# Reshaping an antibody against the ClpXP specificity-enhancing factor

A tyrosine sits on a strand of the betaproteobacterial ClpXP protease specificity-enhancing factor, offering its ring to an approaching antibody Fv. The rest of the site takes in a loop and a short helix bearing two isoleucines. The structures here were predicted and every verdict on binding was drawn from them, with nothing measured.

Target: MDKKKPYLIKAIYDWCLNENTTPFLTVRLNGKSVVPIQFINEAEITLNISASATNGLSFNENDISFKARFNGIEEYLSIDYIEITAIFSKEDGDGLLFEVNTNNESSKQNSYKNSHLKVIK

Starting Fv: VH: EVQLVESGGGLVQPGGSLRLSCAASGFDDDVHVYHWVRQAPGKGLEWVASIIPRPDVTYYADSVKGRFTISADTSKNTAYLQMNSLRAEDTAVYYCARAVRLYGQLLIAYWGQGTLVTVSS VL: DIQMTQSPSSLSASVGDRVTITCRASQSIDIGLAWYQQKPGKAPKLLIYSAKKLQSGVPSRFSGSRSGTDFTLTISSLQPEDFATYYCQQSYSNSSRTFGQGTKVEIK

A model of the two together, with the target as the first chain:
């Protein structure tokens, strides 16, 4: 499963680009991703990863890396694929959901549920 | 065991150039984030430059902007500092350092032993 | 750049004393503050990150605290091996890694 996840995410990202829609990424933070320090205590964040919202976006072996602005400051981000819970089109609400295995922590399944989204295990 | 080894220091006249190298070995992470930190004789630590691969992002202290260039070759596990238009105040021990990804942050954790650069007539 | 103002510049203390070193950031850095120890002739060593978290292998006599933009490193019972210079460093922004001026701790 984990080895296919980067390819599935890239596919939805590319679909968003072809349809001129905005790819959104949801991330459940558990210490593997590098994010601006004001977010490190958030349970989950949602990121706009469109070309207009990012600089230097790269799909790597274990992470998606890019720069983005937060409060007018450009920050470096590295999003570990294991922490990605969804990629979807903002405009269509369609995309893919991923289950994230978090030891010692209960997952809230209602934080982002949509009947158009399919869970990938 | 992890190791960082700096080389390329020496005596140079004002206005001259030097290229420092930092060879990394024993690391099995894919972070590849390097820093140069210098320490003038009897003085404190001064951050000089940083490089984050993917995207290839560089940052410089104001005191060296336009004169110094940090680079890295991740395939050789090596970082470099090209120092041009050297001045007497650039005299220092130059440490190479490498980041660790820890609790959602990139932290300077691994240090070399330093290489001395002396800028003197 | 975010300026880090560290005090005192030096201090002398006896083995067993409680030692406190302070660092003030010129603007909010949240918990993005690290503490380093440097012994003469050696490279620095990371002690504390995220203001309060101890690096692996660091003795529990070291602790960090935060009040707004004021950060404190405390050594609860100074040991002979704690003779060193201590630096704070802002770790809030990846675009710079400024250090404080350092605090030299001398053991008497």
């Amino acid at each position: 499963m984990d080895k296919k996840k980067p390819y599935l995410i890239k596919a939805i990202y590319d679909w968003c680009l072809n349809e001129n829609t905005t790819p959104f990424l949801t991330v459940r933070l558990n210490g593997k991703s590098v994010v601006p320090i004001q977010f490190i205590n958030e349970a989950e964040i949602t990121l706009n990863i469109s070309a207009s919202a990012t600089n230097g976006l790269s799909f790597n072996e274990n992470d998606i890396s890019f720069k983005a602005r937060f409060n007018g400051i450009e920050e470096y981000l590295s999003i570990d694929y294991i922490e990605i819970t969804a990629i979807f089109s903002k405009e269509d609400g369609d995309g893919l959901l991923f289950e994230v295995n978090t030891n010692n922590e209960s997952s809230k399944q209602n934080s982002y549920k949509n009947s158009h989204l399919k869970v990938i295990k | 065991e992890v190791q960082l080894v700096e080389s390329g220091g020496g005596l140079v006249q004002p206005g001259g150039s030097l290229r420092l190298s930092c060879a990394a070995s024993g690391f099995d992470d894919d972070v590849h984030v390097y820093h140069w930190v210098r320490q003038a004789p009897g003085k404190g630590l001064e951050w000089v430059a940083s490089i984050i691969p993917r995207p290839d992002v560089t940052y410089y202290a104001d005191s060296v902007k336009g004169r110094f260039t940090i680079s890295a070759d991740t395939s050789k596990n090596t970082a470099y500092l090209q120092m041009n238009s050297l001045r007497a105040e650039d005299t220092a021990v130059y440490y190479c350092a490498r980041a660790v990804r820890l609790y959602g942050q990139l932290l300077i954790a691994y240090w070399g032993q330093g290489t001395l650069v002396t800028v003197s007539s | 750049d975010i300026q880090m103002t560290q005090s005192p510049s030096s201090l002398s203390a006896s083995v067993g004393d409680r030692v406190t070193i302070t660092c003030r950031a010129s603007q909010s850095i949240d918990i993005g503050l690290a503490w380093y120890q440097q012994k003469p002739g050696k490279a620095p060593k990371l002690l504390i990150y995220s203001a309060k978290k101890l690096q692996s292998g660091v003795p529990s006599r070291f602790s960090g605290s935060r009040s707004g933009t004021d950060f404190t490193l405390t050594i609860s019972s100074l040991q002979p091996e704690d003779f060193a210079t201590y630096y704070c460093q802002q770790s809030y922004s990846n675009s710079s890694r400024t250090f404080g001026q350092g605090t030299k701790v001398e053991i008497k």

Numbering runs sequentially along each chain. Antibody residues are marked heavy or light, and all others belong to the target. Each variant was built on the baseline, the best design up to that point.

## 1. Heavy G104F, light N94S

Heavy G104, in CDR-H3, grazed the G31–V35 loop and I40, while light N94 brushed Y76. The variant was far less likely to bind, by the model. With no reliable pose, contacts could not explain why.

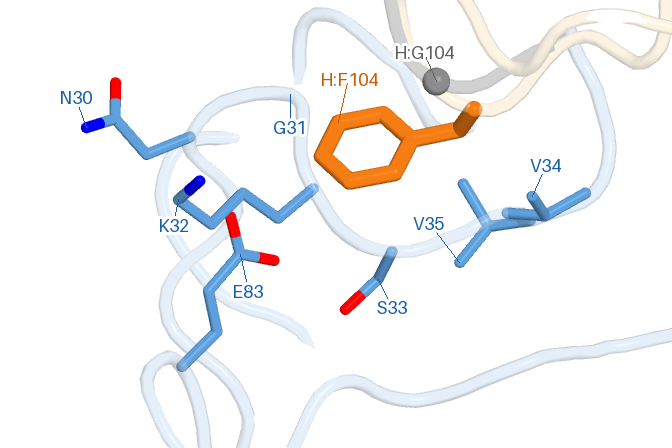
Heavy G104F near target G31–V35, overlaid on the earlier pose, with the old side chain gray, the new orange and the target blue. Here and below, any dashes link polar atoms that lie close in one sampled model; some don't hold up in repeat predictions, and the text doesn't count them.

## 2. Heavy V57L, heavy R101K

Heavy V57, in CDR-H2, rested on K67, and heavy R101 on K32 and V34. Predicted binding improved, making this the baseline. The longer leucine reached Y76 too, while the lysine formed a salt bridge with D63 and a hydrogen bond to S78. Either could have helped.

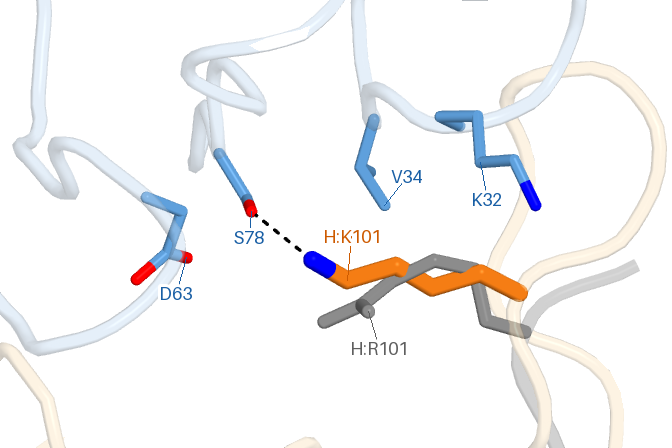
Heavy R101K with target K32, V34, D63 and S78.

## 3. Heavy Y103Q, heavy G104F

Heavy Y103 skimmed G31 and I40, and heavy G104 made a backbone hydrogen bond with V35. Predicted binding fell sharply. The phenylalanine kept that bond and lay against L29–G31 and I40, while the glutamine only grazed G31. Extra contact was evidently not enough, and the ring may have suited this loop poorly.

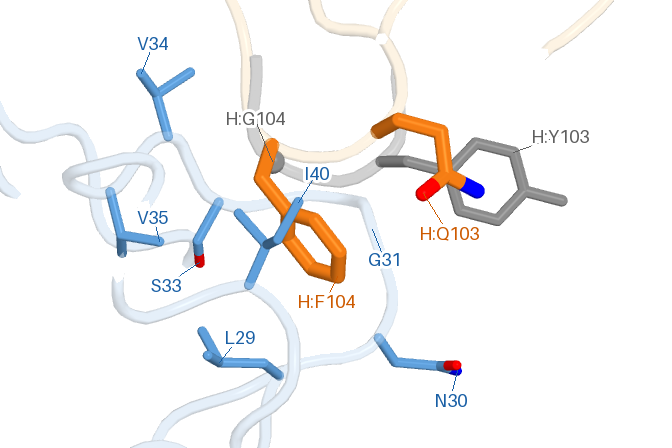
Heavy Y103Q and G104F beside target L29–G31, V35 and I40.

## 4. Heavy I52T, light I31V

Heavy I52 leaned on Y76, and light I31 on I37. This pair was predicted to bind more weakly. Both smaller residues kept their partners, but the pose shifted, separating heavy P55 from Y76, heavy K101 from S78 and light D30 from I37. The isoleucines may have helped seat the antibody.

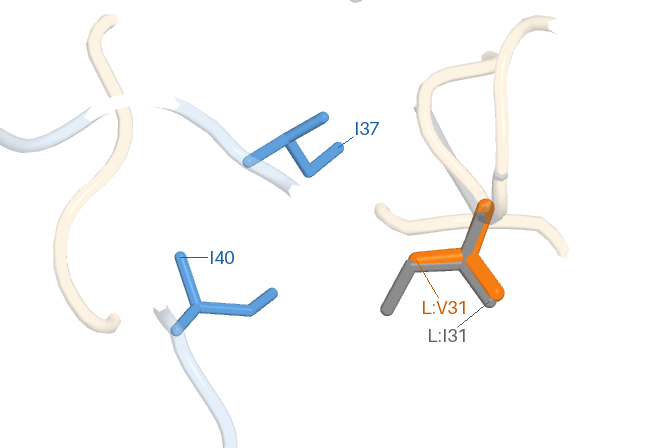
Light I31V near target I37 and I40, with the old binder overlaid on the new pose.

## 5. Heavy R54Y, light Y92K

Heavy R54 lay against N60, and light Y92 against I37. The model made binding less likely. Both contacts survived, and the new tyrosine added a backbone hydrogen bond to S65, leaving no clear explanation. Lysine may have been a poorer neighbour for hydrophobic I37.

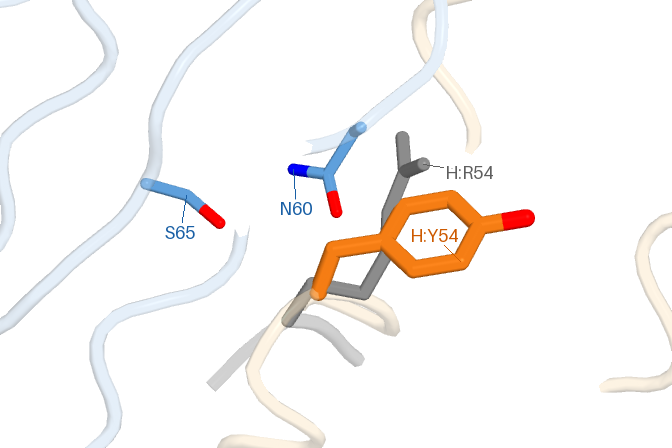
Heavy R54Y with target N60 and S65.

## 6. Heavy L57W, heavy G104T, light I31W

Heavy L57 covered K67 and Y76, heavy G104 bonded to V35, and light I31 met I37. Predicted binding was reduced. The threonine kept the bond and heavy W57 spread onto N55 and G56, but light W31 scarcely reached I37. Heavy P55 lost Y76 and heavy K101 lost S78, suggesting that the added bulk disturbed the fit.

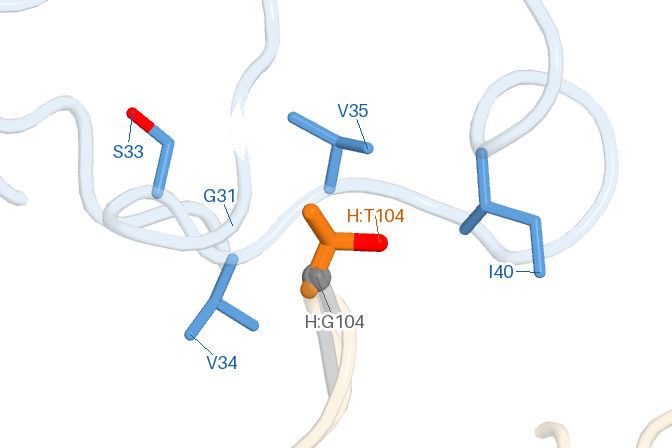
Heavy G104T near target S33–V35 and I40.

## 7. Heavy V31I, heavy P55G, light N94Q

Heavy V31 had no steady partner, heavy P55 touched G56, F66 and Y76, and light N94 brushed Y76. The variant was predicted to bind more tightly and became the baseline.

Heavy I31 stayed clear of the target. The glycine, which unlike proline has a backbone NH, made a backbone hydrogen bond to K67. The longer glutamine lay along E75 and Y76 and bonded to the latter's backbone. Heavy R54 left N60 for Y76 and a salt bridge with D63, and heavy Y59 bonded to the backbone of E74. Together these probably outweighed the lost bonds to N62 and S78.

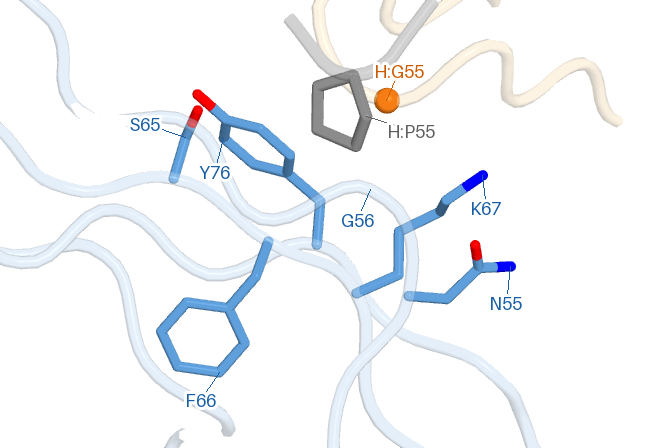
Heavy P55G with target G56, F66, K67 and Y76.

## 8. Heavy R54K, heavy G104I, light S91D

Heavy R54 held D63 and Y76, heavy G104 bonded to V35, and light S91 grazed I37. Binding became much less likely, by the model. The lysine still touched Y76 but lost both the hydrogen bond to it and the salt bridge, a plausible cost. The isoleucine kept the V35 bond and added G31 and I40, while the aspartate found no partner.

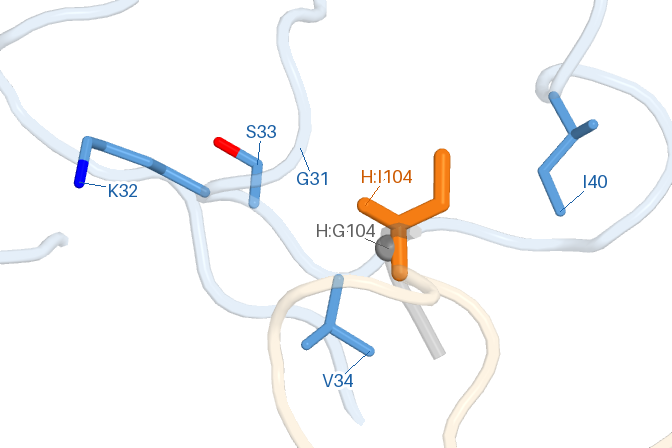
Heavy G104I near target G31–V34 and I40.

## 9. Heavy Y59H, light G32M

Heavy Y59 bonded to the backbone of E74, and light G32 sat at the edge of I37. A large drop in predicted binding followed. The shorter histidine lost the target. Methionine reached I37 and I40 but may have displaced CDR-H3, since heavy G104 lost its V35 bond and heavy Q105 left I37.

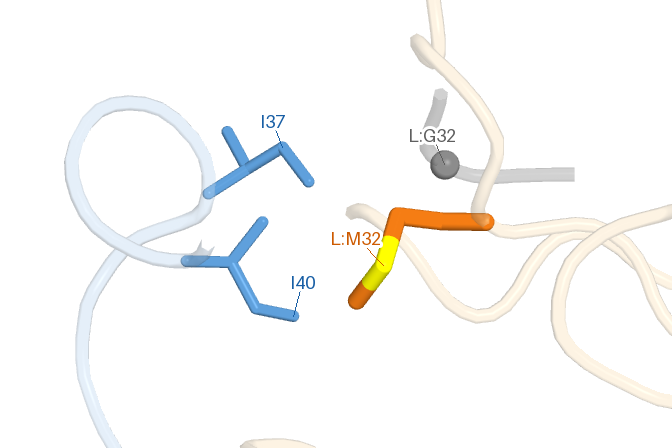
Light G32M with target I37 and I40.

## 10. Heavy Y103R, heavy G104N

Heavy Y103 rested on I40 and hydrogen-bonded to N41, while heavy G104 held V35. Predicted binding was essentially unchanged, and the baseline stayed. The asparagine kept the V35 bond, nestled against L29, G31 and S33, and bonded to the S33 backbone. The arginine lost N41 and most of its I40 contact, and heavy Y59 released E74, so gains and losses may have cancelled.

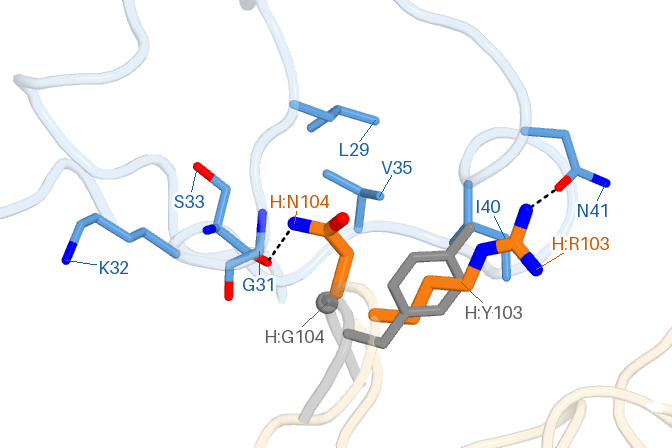
Heavy Y103R and G104N with target L29, G31, S33, V35, I40 and N41.

## 11. Heavy D56R, heavy G104T, light G32Y

Heavy D56 brushed K67, heavy G104 bonded to V35, and light G32 grazed I37. The combination was predicted to bind far more weakly. No trustworthy pose emerged, so repulsion between the arginine and K67, or crowding at either former glycine, remained conjecture.

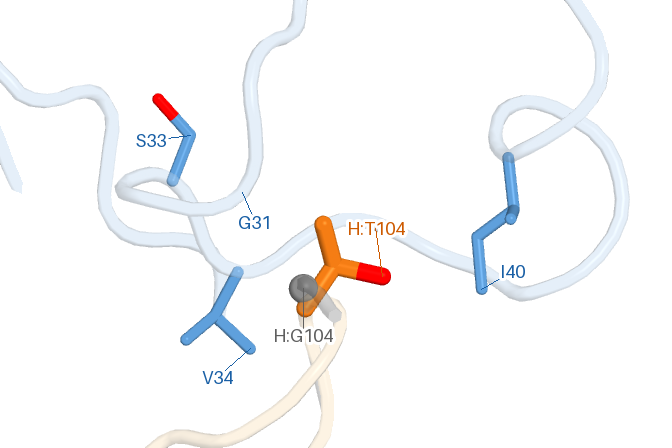
Heavy G104T near target G31, S33, V34 and I40.

## 12. Heavy G55N, light Q94E

Heavy G55 bonded to K67 through its backbone, and light Q94 engaged E75 and Y76. Predicted binding was greatly reduced. The asparagine traded K67 for bonds to G56 and S65. The glutamate lost the Y76 backbone bond and put negative charge beside E75, probably an unfavourable pairing. Heavy Y59 also lost E74.

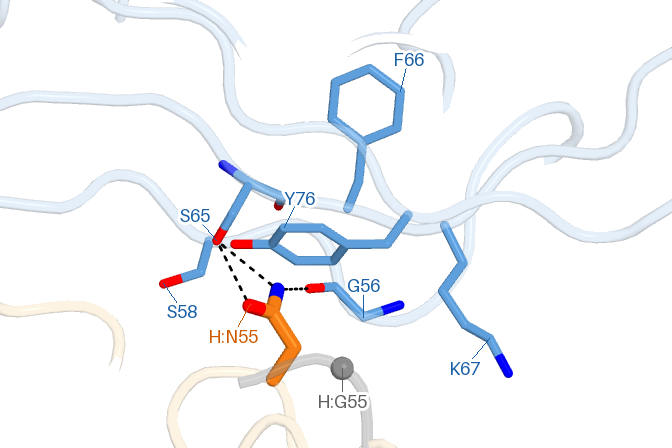
Heavy G55N with target G56, S65 and K67.

## 13. Heavy L57P, heavy Q105T, light I31Y

Heavy L57 lay across K67 and Y76, while heavy Q105 and light I31 both met I37. By the model, this variant was far less likely to bind. Its pose was too uncertain to interpret, though proline could have distorted CDR-H2.

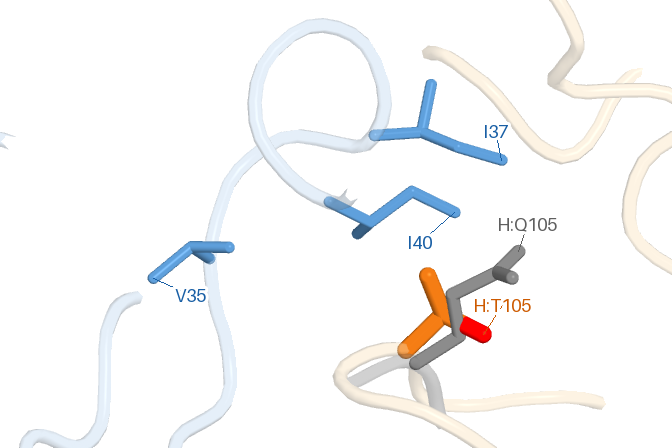
Heavy Q105T near target V35, I37 and I40.

## 14. Heavy R54W, light Q94R

Heavy R54 and light Q94 both hydrogen-bonded to Y76, and the arginine also paired with D63. Predicted binding dropped steeply, leaving no dependable pose. Tryptophan could not have kept the salt bridge, and any attraction between the new arginine and E75 apparently failed to compensate.

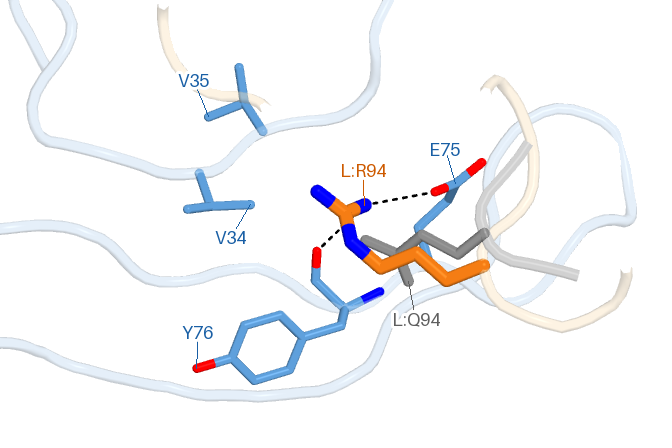
Light Q94R near target E75 and Y76.

## 15. Heavy G104N, light S91Y

Heavy G104 held V35 by its backbone, and light S91 grazed I37. The model found binding more likely, and both swaps entered the baseline. The asparagine repeated its contacts from variant 10, now with heavy Y103 retained. Its small amide, bonding to the S33 backbone, seemed the likelier contributor. Light Y91 had no steady partner but could have helped indirectly, as light D30 gained contact with I37.

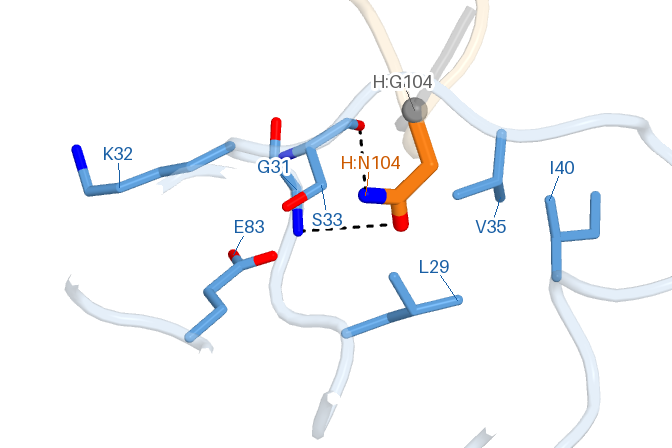
Heavy G104N with target L29, G31, S33 and V35.

## 16. Heavy Y59M, heavy L106V

Heavy Y59 bonded to the backbone of E74, and heavy L106 sat on V34. Much weaker binding was predicted. Valine kept V34, but methionine, lacking a hydroxyl, lost E74. Heavy L57 also left Y76, and light I31 left I37. As in variant 9, losing the tyrosine may have loosened CDR-H2.

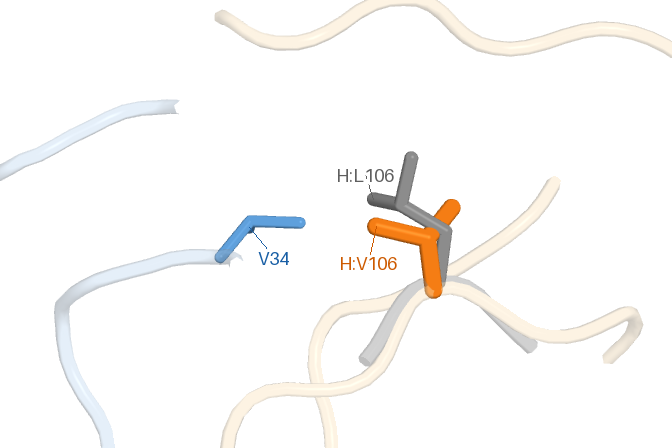
Heavy L106V with target V34.

## What the target wanted

Variant 15 was the best design, far more likely to bind than the start, by the model, and with a confidently predicted interface. It carried heavy V31I, P55G, V57L, R101K and G104N, plus light S91Y and N94Q.

Final Fv: VH: EVQLVESGGGLVQPGGSLRLSCAASGFDDDIHVYHWVRQAPGKGLEWVASIIPRGDLTYYADSVKGRFTISADTSKNTAYLQMNSLRAEDTAVYYCARAVKLYNQLLIAYWGQGTLVTVSS VL: DIQMTQSPSSLSASVGDRVTITCRASQSIDIGLAWYQQKPGKAPKLLIYSAKKLQSGVPSRFSGSRSGTDFTLTISSLQPEDFATYYCQQYYSQSSRTFGQGTKVEIK

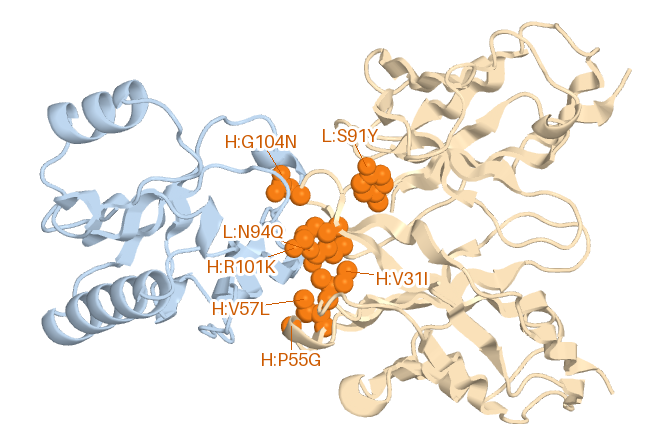
The final complex, target pale blue and binder pale orange, with side chains changed from the start as orange spheres.

Swaps always came in groups, so individual preferences remained inferences. On the strands, the predictions favoured surrounding Y76 with aliphatic heavy I52 and L57 and hydrogen-bonding heavy R54 and light Q94. The arginine also paired with D63, heavy G55 bonded to K67, and heavy Y59 reached the E74 backbone.

At the loop, they favoured a small amide at heavy 104, bonding to the backbones of S33 and V35, with heavy K101 and L106 against V34. At the helix, they favoured covering I37 and I40 with light I31, light Y92, heavy Q105 and heavy Y103, the last also bonding to N41.

They disfavoured designs with hydrophobic or branched side chains at heavy 104, bulk at light 31 or 32, an acid beside E75, or the loss of heavy R54 or Y59.